# Mutating a nanobody against Hypoxic response protein 1

The target was Hypoxic response protein 1: MKVKDVMHKGTTCVEPSTSVREIAKRMREGDIGAIPVKADNRLVGIVTDRDITCRALADSGDLAKMTAKDVMTKDVVCCSPDDDIKVAIEAMEAKQIRRLPVTDSHKTMIGMLSLGDISHKVSKELSGEALRAVSGHHA

The starting nanobody, numbered sequentially along its chain, was: QLQLVESGGGLVQAGGSMRLSCAASGTEFAFYMGWHRQAPGKQRELVAKIAYSHPTYDDSVKGRFTISRDNTKNTVYLQMNSLKVEDTAVYYCAAQGPLSNTFDYWGQGTQVTVSS

The predicted pose of the binder on its target:
């Protein structure tokens, strides 16, 4: 099972200059805990709700002036769409994260892979009855 | 930055064994580490790579070579058994750093020569 078979294609990204306030608003509105940061069509970092809590709110700096560049995590594991899911799970465990950016060979952001995506897909593959039930869900 | 230093190459008889080591140093982590090789007049090719503990092998070395990694030392090993003359090449350590899914960091290479 490969990353491309499980991932969510596309994603909303912010720029390094995007304010922490705007990022938090997007997290709330999208019900998401992590937003990739893109510059020049390349992934340059990721901002998590933990980054905001620990690096923006906990520091003595002026929150109104803080941006993605100031708080983002740069030590980011990216996976390829052709990677085995086991590699992605191993990376999530090692880095204690629930989401990985998926990039192509040109470092372009093409999607996101979450632990929830993997869990849902694995459950469907392991149960023919559950797969049939899920296929009927559209009604 | 990552700096990669290979060791362990040399001359070995066909059917023999050899172990290569590659130590990574620097301030960045390496996600994939691996070994590529280049025989004279040939293109550089992937031999084996390993994420933290998940290995991948080229079909030509499967069952004969074993890649392993010590994540606390950021060091990767290639155990080469049942060596053949066609395994003769310069072996390069390589690594993928953060924000990348390509091998961007390369060692200087170590010569492995398998004699009949």
């Amino acid at each position: 099972m490969k990353v491309k078979d499980v991932m969510h294609k596309g994603t909303t990204c912010v720029e390094p200059s995007t304010s922490v306030r705007e990022i938090a608003k997007r997290m709330r509105e999208g019900d998401i805990g992590a937003i990739p940061v893109k510059a020049d069509n390349r992934l340059v970092g990721i901002v998590t709700d933990r980054d905001i809590t620990c690096r923006a709110l906990a520091d003595s700096g002026d929150l109104a002036k803080m941006t993605a560049k100031d708080v983002m995590t740069k030590d980011v594991v990216c996976c390829s769409p052709d990677d085995d899911i086991k590699v992605a799970i191993e990376a999530m465990e090692a880095k204690q994260i629930r989401r990985l950016p998926v990039t192509d060979s040109h470092k372009t952001m093409i999607g996101m892979l979450s632990l929830g995506d993997i869990s849902h897909k694995v459950s469907k593959e392991l149960s023919g009855e559950a797969l049939r039930a899920v296929s009927g869900h559209h009604a | 930055q990552l700096q990669l230093v290979e060791s362990g190459g040399g001359l070995v008889q066909a059917g023999g064994s050899m172990r290569l080591s590659c130590a990574a140093s620097g301030t960045e982590f390496a996600f994939y580490m691996g070994w590529h090789r280049q025989a004279p007049g040939k293109q550089r090719e992937l031999v084996a790579k390993i994420a933290y503990s998940h290995p991948t092998y080229d079909d030509s070395v499967k069952g004969r070579f074993t890649i392993s990694r010590d994540n606390t030392k950021n060091t990767v090993y290639l155990q080469m058994n049942s060596l053949k003359v066609e395994d003769t090449a310069v072996y390069y350590c390589a690594a993928q750093g953060p924000l990348s899914n390509t091998f961007d960091y390369w060692g200087q290479g170590t010569q492995v020569t398998v004699s009949s």

All structures and binding effects here are model predictions, and experiments might show something different.

## Round 1: L99→F/N101→S

In the binder's CDR3, L99 nestled against target L43, V44 and V76, with a backbone-to-backbone hydrogen bond to V76. Binder N101 touched target S80 and hydrogen-bonded to target T103 and D104. The L99→F/N101→S complex was predicted to be far weaker than that of the starting design, which remained the current lead.

The variant could not be placed reliably on the target. A phenyl ring may have been too bulky for the leucine's site, though the two mutations were not separated.

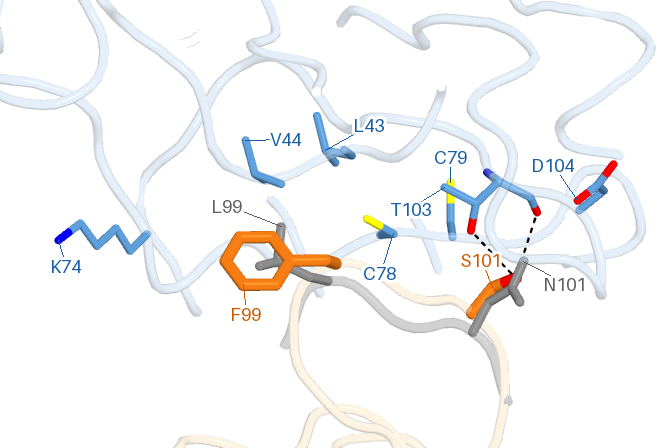
L99→F/N101→S beside target L43, V44, T103 and D104, with old side chains gray, new ones orange and target residues blue. Here and below, any dashes link polar atoms that lie close in one sampled model; a bond that most other predictions lack is treated as absent in the text.

## Round 2: F29→R/N101→H

F29 in CDR1 rested on target D75 and V77, while binder N101 bonded to target T103 and D104. The prediction classed F29→R/N101→H as affinity-lowering.

H101 kept hydrogen bonds to target T103 and touched C79, S80 and D104, but R29 found no lasting partner. Losing the phenylalanine's packing seemed the likelier cost.

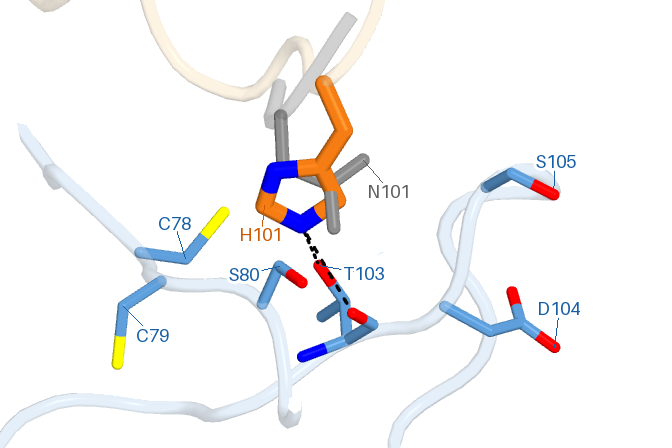
N101→H beside target C79, S80, T103 and D104.

## Round 3: F29→W/S53→G

This pair enlarged the ring lying on target D75 and V77 and trimmed CDR2's S53, whose backbone and hydroxyl hydrogen-bonded to target E90. The upshot was weaker predicted binding than the current lead's.

No dependable binding mode emerged. Glycine has no hydroxyl to offer and loosens a loop, and the indole may have fitted poorly.

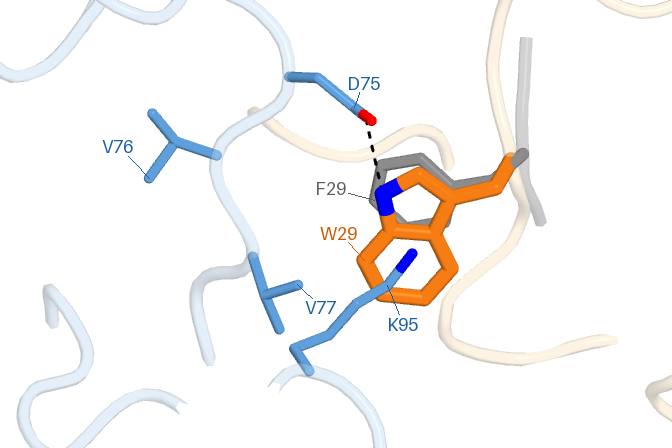
F29→W beside target D75, V77 and K95.

## Round 4: F29→Y/T102→Y

Tyrosines replaced binder F29, against target D75 and V77, and CDR3's T102, against target S105. According to the prediction, this variant bound worse than the current lead.

Its placement was uncertain, leaving no contacts to explain the loss.

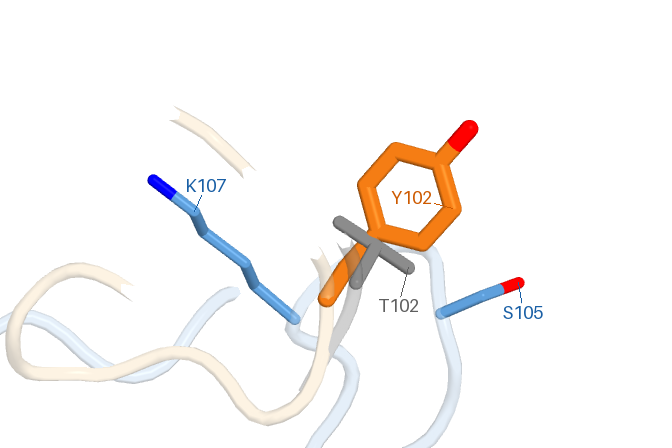
T102→Y beside target S105 and K107.

## Round 5: S53→K/L99→I

Lysine replaced the serine bonded to target E90, and isoleucine replaced the leucine against target L43, V44 and V76. The modelled complex was much less tight than the current lead's.

It had no well-defined geometry. Isoleucine branches nearer the backbone than leucine, so it may have fitted badly despite being similarly hydrophobic; the lost serine hydroxyl could also have mattered.

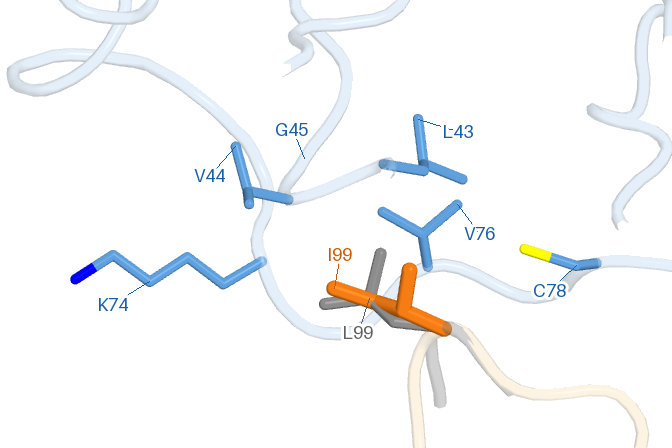
L99→I beside target L43, V44 and V76.

## Round 6: A51→F/L99→I

The same isoleucine, at the site facing target L43, V44 and V76, came with a phenylalanine for CDR2's A51, which only grazed target V87 and E90. This variant was computed to be strongly affinity-lowering.

No reliable pose was found. The repeated loss cast suspicion on L99→I, although a ring at binder position 51 could itself have crowded the target helix.

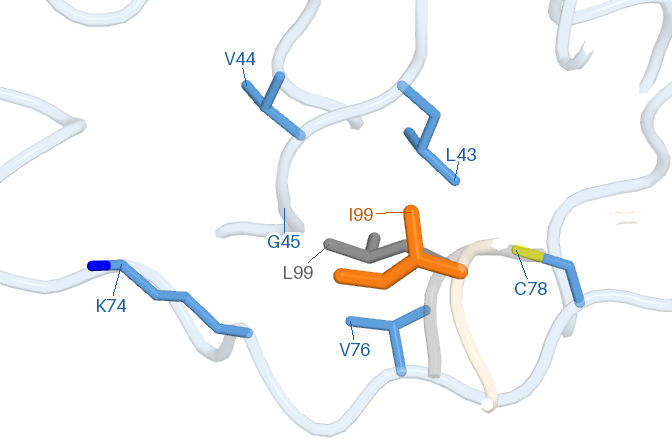
L99→I, laid onto the earlier design's pose, beside target L43, V44 and V76.

## Round 7: F31→G/L99→G

Glycines replaced CDR1's F31, which covered target V77, V87 and A91, and binder L99, beside target L43, V44 and V76. Put simply, predicted binding was far worse.

The nanobody had no settled position, plausibly because both mutations stripped away nonpolar surface that had been buried against the target.

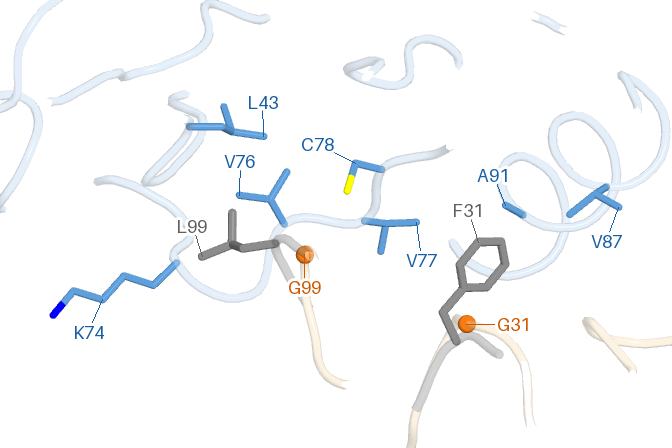
F31→G/L99→G beside target L43, V76, V77, V87 and A91.

## Round 8: S53→Y/P98→F

Aromatic residues replaced binder S53, bonded to target E90, and CDR3's P98, which leaned on target D75. The prediction had this variant binding far worse than the current lead.

Its contacts could not be assigned with confidence. Proline may have been holding the loop in shape for neighbouring L99, and either ring could have been too large.

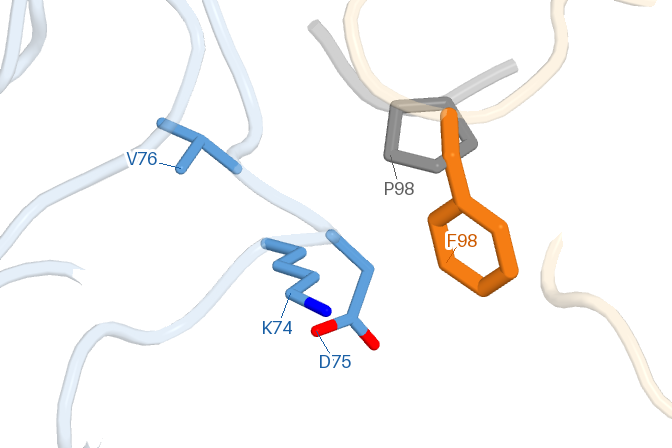
P98→F beside target K74, D75 and V76.

## Round 9: A51→N/D104→Y

Binder A51 brushed target V87 and E90, and the binder's own D104, in CDR3, formed a salt bridge with target K107. With A51→N/D104→Y, the complex was predicted to hold much less tightly.

The model gave no trustworthy arrangement. Tyrosine lacks the charge for that bridge, and asparagine may have been awkward beside a nonpolar valine.

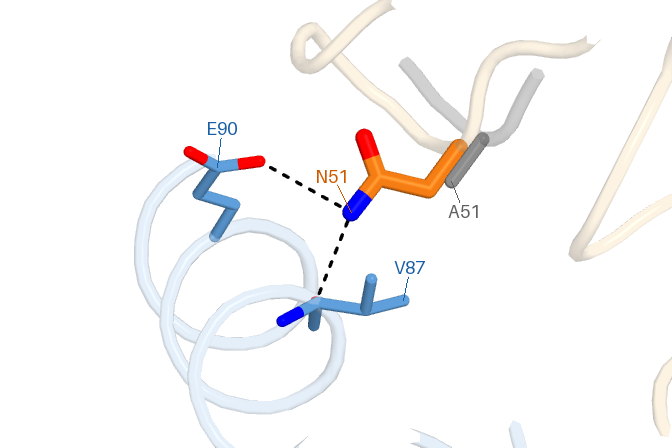
A51→N beside target V87 and E90.

## Round 10: L99→Y/D104→N

Tyrosine replaced the leucine on target L43, V44 and V76, and a neutral amide replaced the acid paired with target K107. The calculation marked this variant as sharply affinity-lowering.

The pose was unresolved. Crowding at the leucine's site and loss of the charge pair were both plausible causes.

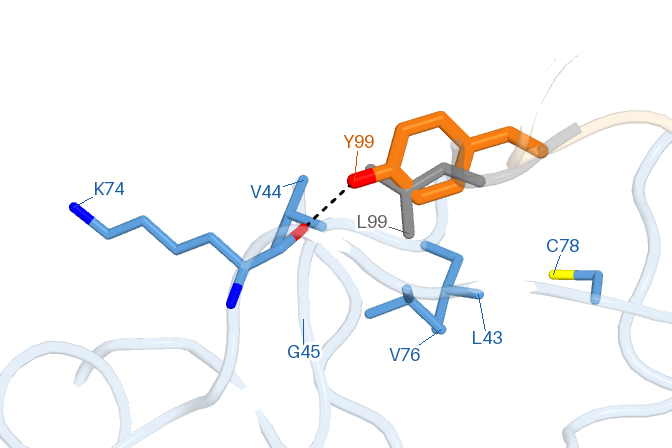
L99→Y beside target L43, V44 and V76.

## Round 11: N101→S/T102→L

Binder N101 touched target S80 and bonded to target T103 and D104, while binder T102 lay against target S105. The upshot for N101→S/T102→L was better predicted binding, and it became the current lead.

S101 sat against target C79 and S80 and hydrogen-bonded to T103 through both backbone and side chain. L102 reached target K107 as well as S105, while binder H54 lost its contact with target K86. The shorter serine may have let the loop settle closer, with leucine covering the lysine's aliphatic stem. Serine's acceptability here also pointed to L99→F as the trouble in round 1.

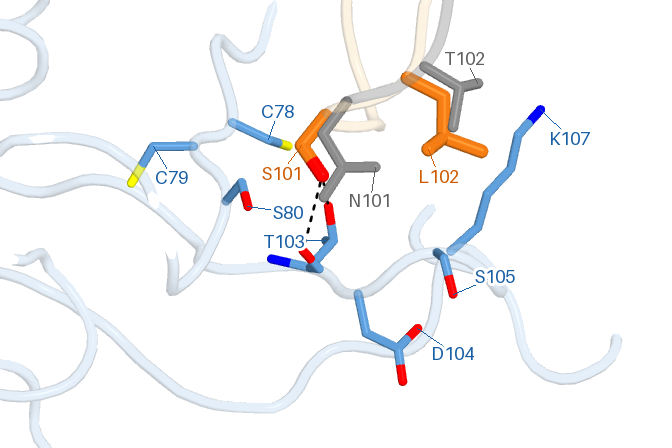
N101→S/T102→L beside target C79, S80, T103, S105 and K107.

## Round 12: Y32→R/H54→Y

In the new lead, CDR1's Y32 hydrogen-bonded to target D83 and touched V87, and CDR2's H54 also met target V87. According to the prediction, Y32→R/H54→Y bound better than the current lead, and both mutations were carried forward.

R32 made a salt bridge with target D83, Y54 spread across target K86, V87 and E90, and binder Y52 gained a backbone hydrogen bond to E90. Charge pairing, broader coverage of the helix, or both could account for the gain.

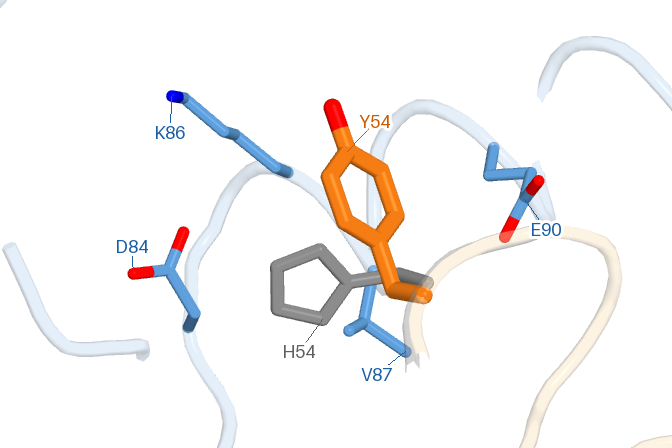
H54→Y beside target D84, K86, V87 and E90.

## Round 13: F29→I/F31→W

Binder F29 now lay on target V77 and K95, and binder F31 on target V77, V87 and A91. The F29→I/F31→W complex was modelled as less tight than the current lead's.

W31 kept those contacts and added a hydrogen bond to the backbone of target C78, but I29 only skimmed target D75. The packing lost at position 29 probably outweighed anything the indole offered.

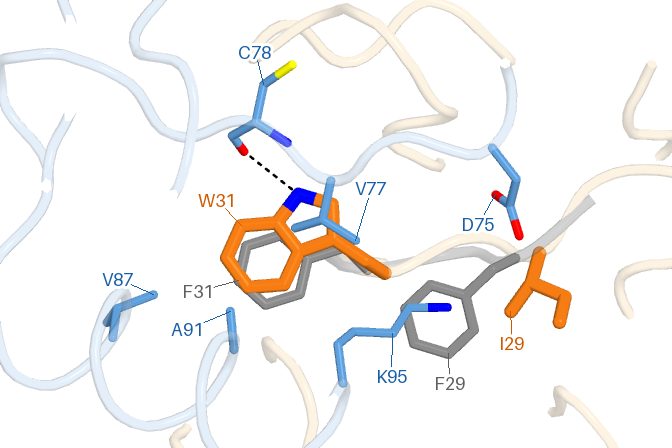
F29→I/F31→W beside target D75, V77, C78, V87, A91 and K95.

## Round 14: P98→Y/S100→W

Large aromatics replaced the residues flanking binder L99: P98, against target D75, and S100, against target K107. The variant was predicted to be strongly affinity-lowering.

No convincing pose emerged. As in round 8, added bulk and loss of the proline may have unseated the loop.

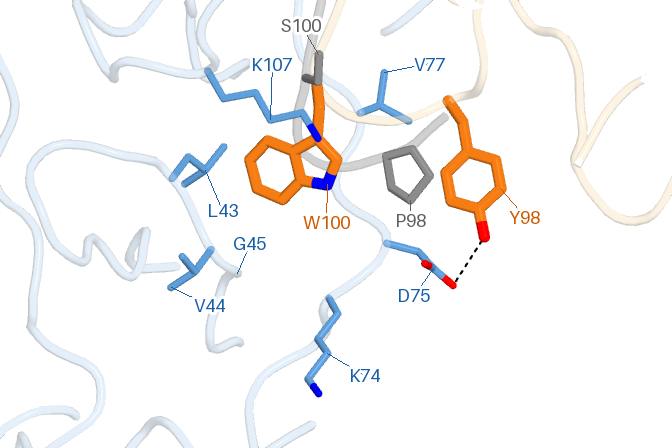
P98→Y/S100→W beside target L43, V44, D75 and K107.

## Round 15: L99→V/S100→T

Beta-branched residues replaced binder L99, on target L43, V44 and V76, and binder S100, on target K107. In short, computed binding was far worse than the current lead's.

V99 kept the leucine's partners and backbone bond, while T100 only brushed target C78, T103 and K107. Binder A51 gained contact with target V87, and binder Y52 lost its backbone bond to target E90. These shifts hardly explained so large a drop, though valine may have filled the site less completely.

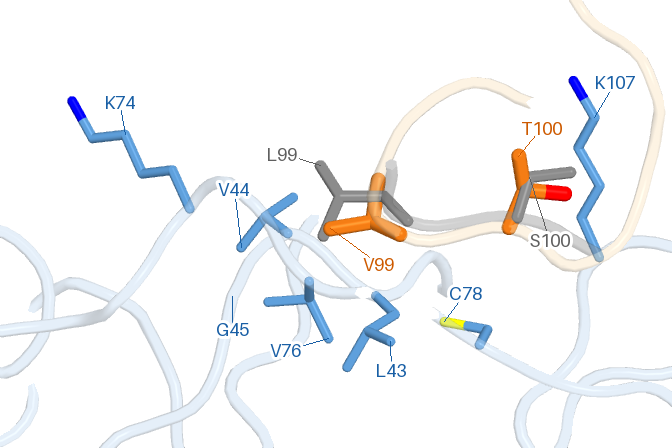
L99→V/S100→T beside target L43, V44, V76, C78 and K107.

## Round 16: S53→K/L99→D

Charged residues replaced the serine bonded to target E90 and the leucine on target L43, V44 and V76. By the prediction, this variant bound far worse than the current lead.

K53 formed a salt bridge with target E90, and D99 with target R42 and K107. However, position 99 lost its hydrophobic packing and backbone bond, binder F29 and P98 came off target V77 and D75 respectively, and binder Y52 lost its backbone bond to E90. Charged groups pay to shed water, and the new bridges apparently could not replace a well-seated nonpolar contact.

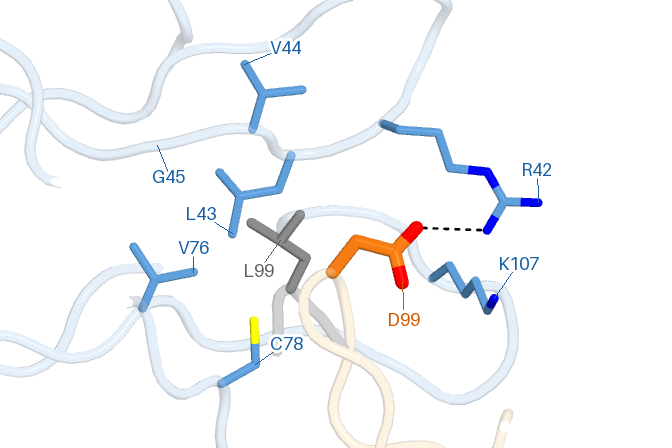
L99→D beside target R42, L43, V44, V76 and K107.

## Round 17: Y52→R/D104→E

CDR2's Y52 lay on target E90 and A94, with a backbone bond to E90, and binder D104 paired with target K107. The Y52→R/D104→E complex was predicted to be tighter, and this variant became the current lead.

R52 and E104 kept their predecessors' contacts. Elsewhere, binder F29 gained packing against target A94, binder F31 against target E90, and binder A51 against target V87. Arginine may have suited the acidic surroundings, although it made no salt bridge, and glutamate's longer reach may have allowed closer seating. Neither could be credited alone.

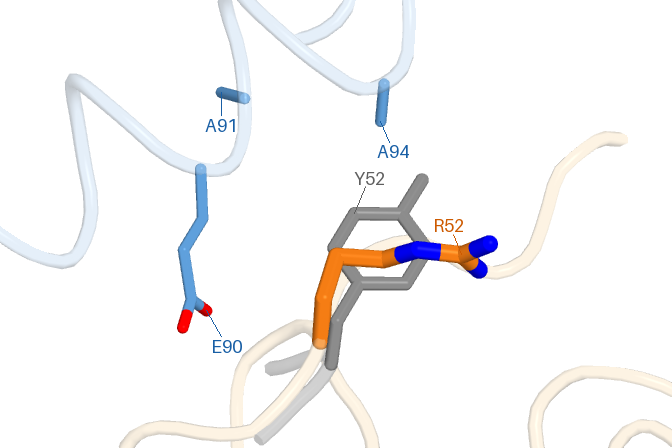
Y52→R beside target E90, A91 and A94.

## The design carrying Y32→R/Y52→R/H54→Y/N101→S/T102→L/D104→E

The best design combined the mutations of rounds 11, 12 and 17 and was predicted to bind far better than the starting nanobody, with a confidently modelled interface.

Its sequence was: QLQLVESGGGLVQAGGSMRLSCAASGTEFAFRMGWHRQAPGKQRELVAKIARSYPTYDDSVKGRFTISRDNTKNTVYLQMNSLKVEDTAVYYCAAQGPLSSLFEYWGQGTQVTVSS

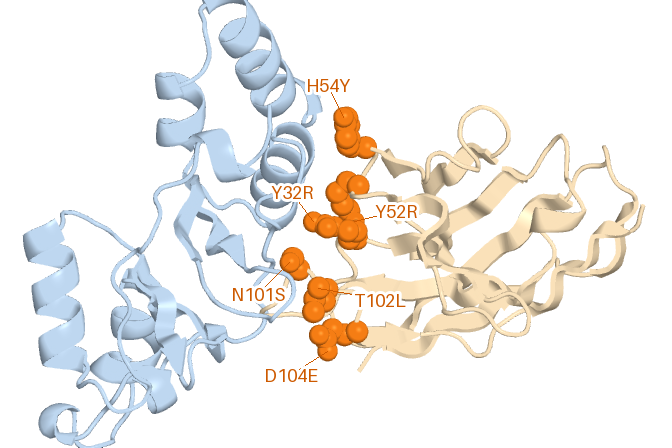
The whole final complex, with the target pale blue, the binder pale orange and side chains differing from the start as orange spheres.

## What this target wants from a binder

Because mutations always came in pairs, preferences at single positions remained inferences. The predictions favored a hydrophobic core of binder L99 against target L43, V44 and V76, with its backbone bond intact, and binder F29 and F31 over target V77 and the adjacent helix. Every variant replacing L99 was predicted to bind far worse, even with isoleucine or valine, and every variant replacing either phenylalanine also lost ground.

Around that core, they favored complementary charges, with binder R32 facing target D83 and an acid at binder position 104 facing target K107. Small hydroxyl side chains suited binder positions 53 and 101, bonding to target E90 and T103 respectively. Larger residues suited the spots with surface to cover: binder R52 and Y54 along the helix around target E90, and binder L102 over target S105 and K107.

The predictions argued for keeping binder P98 and avoiding bulk at binder positions 51, 53 and 100. They also argued against neutralizing binder position 104 or trading the core's nonpolar packing for salt bridges.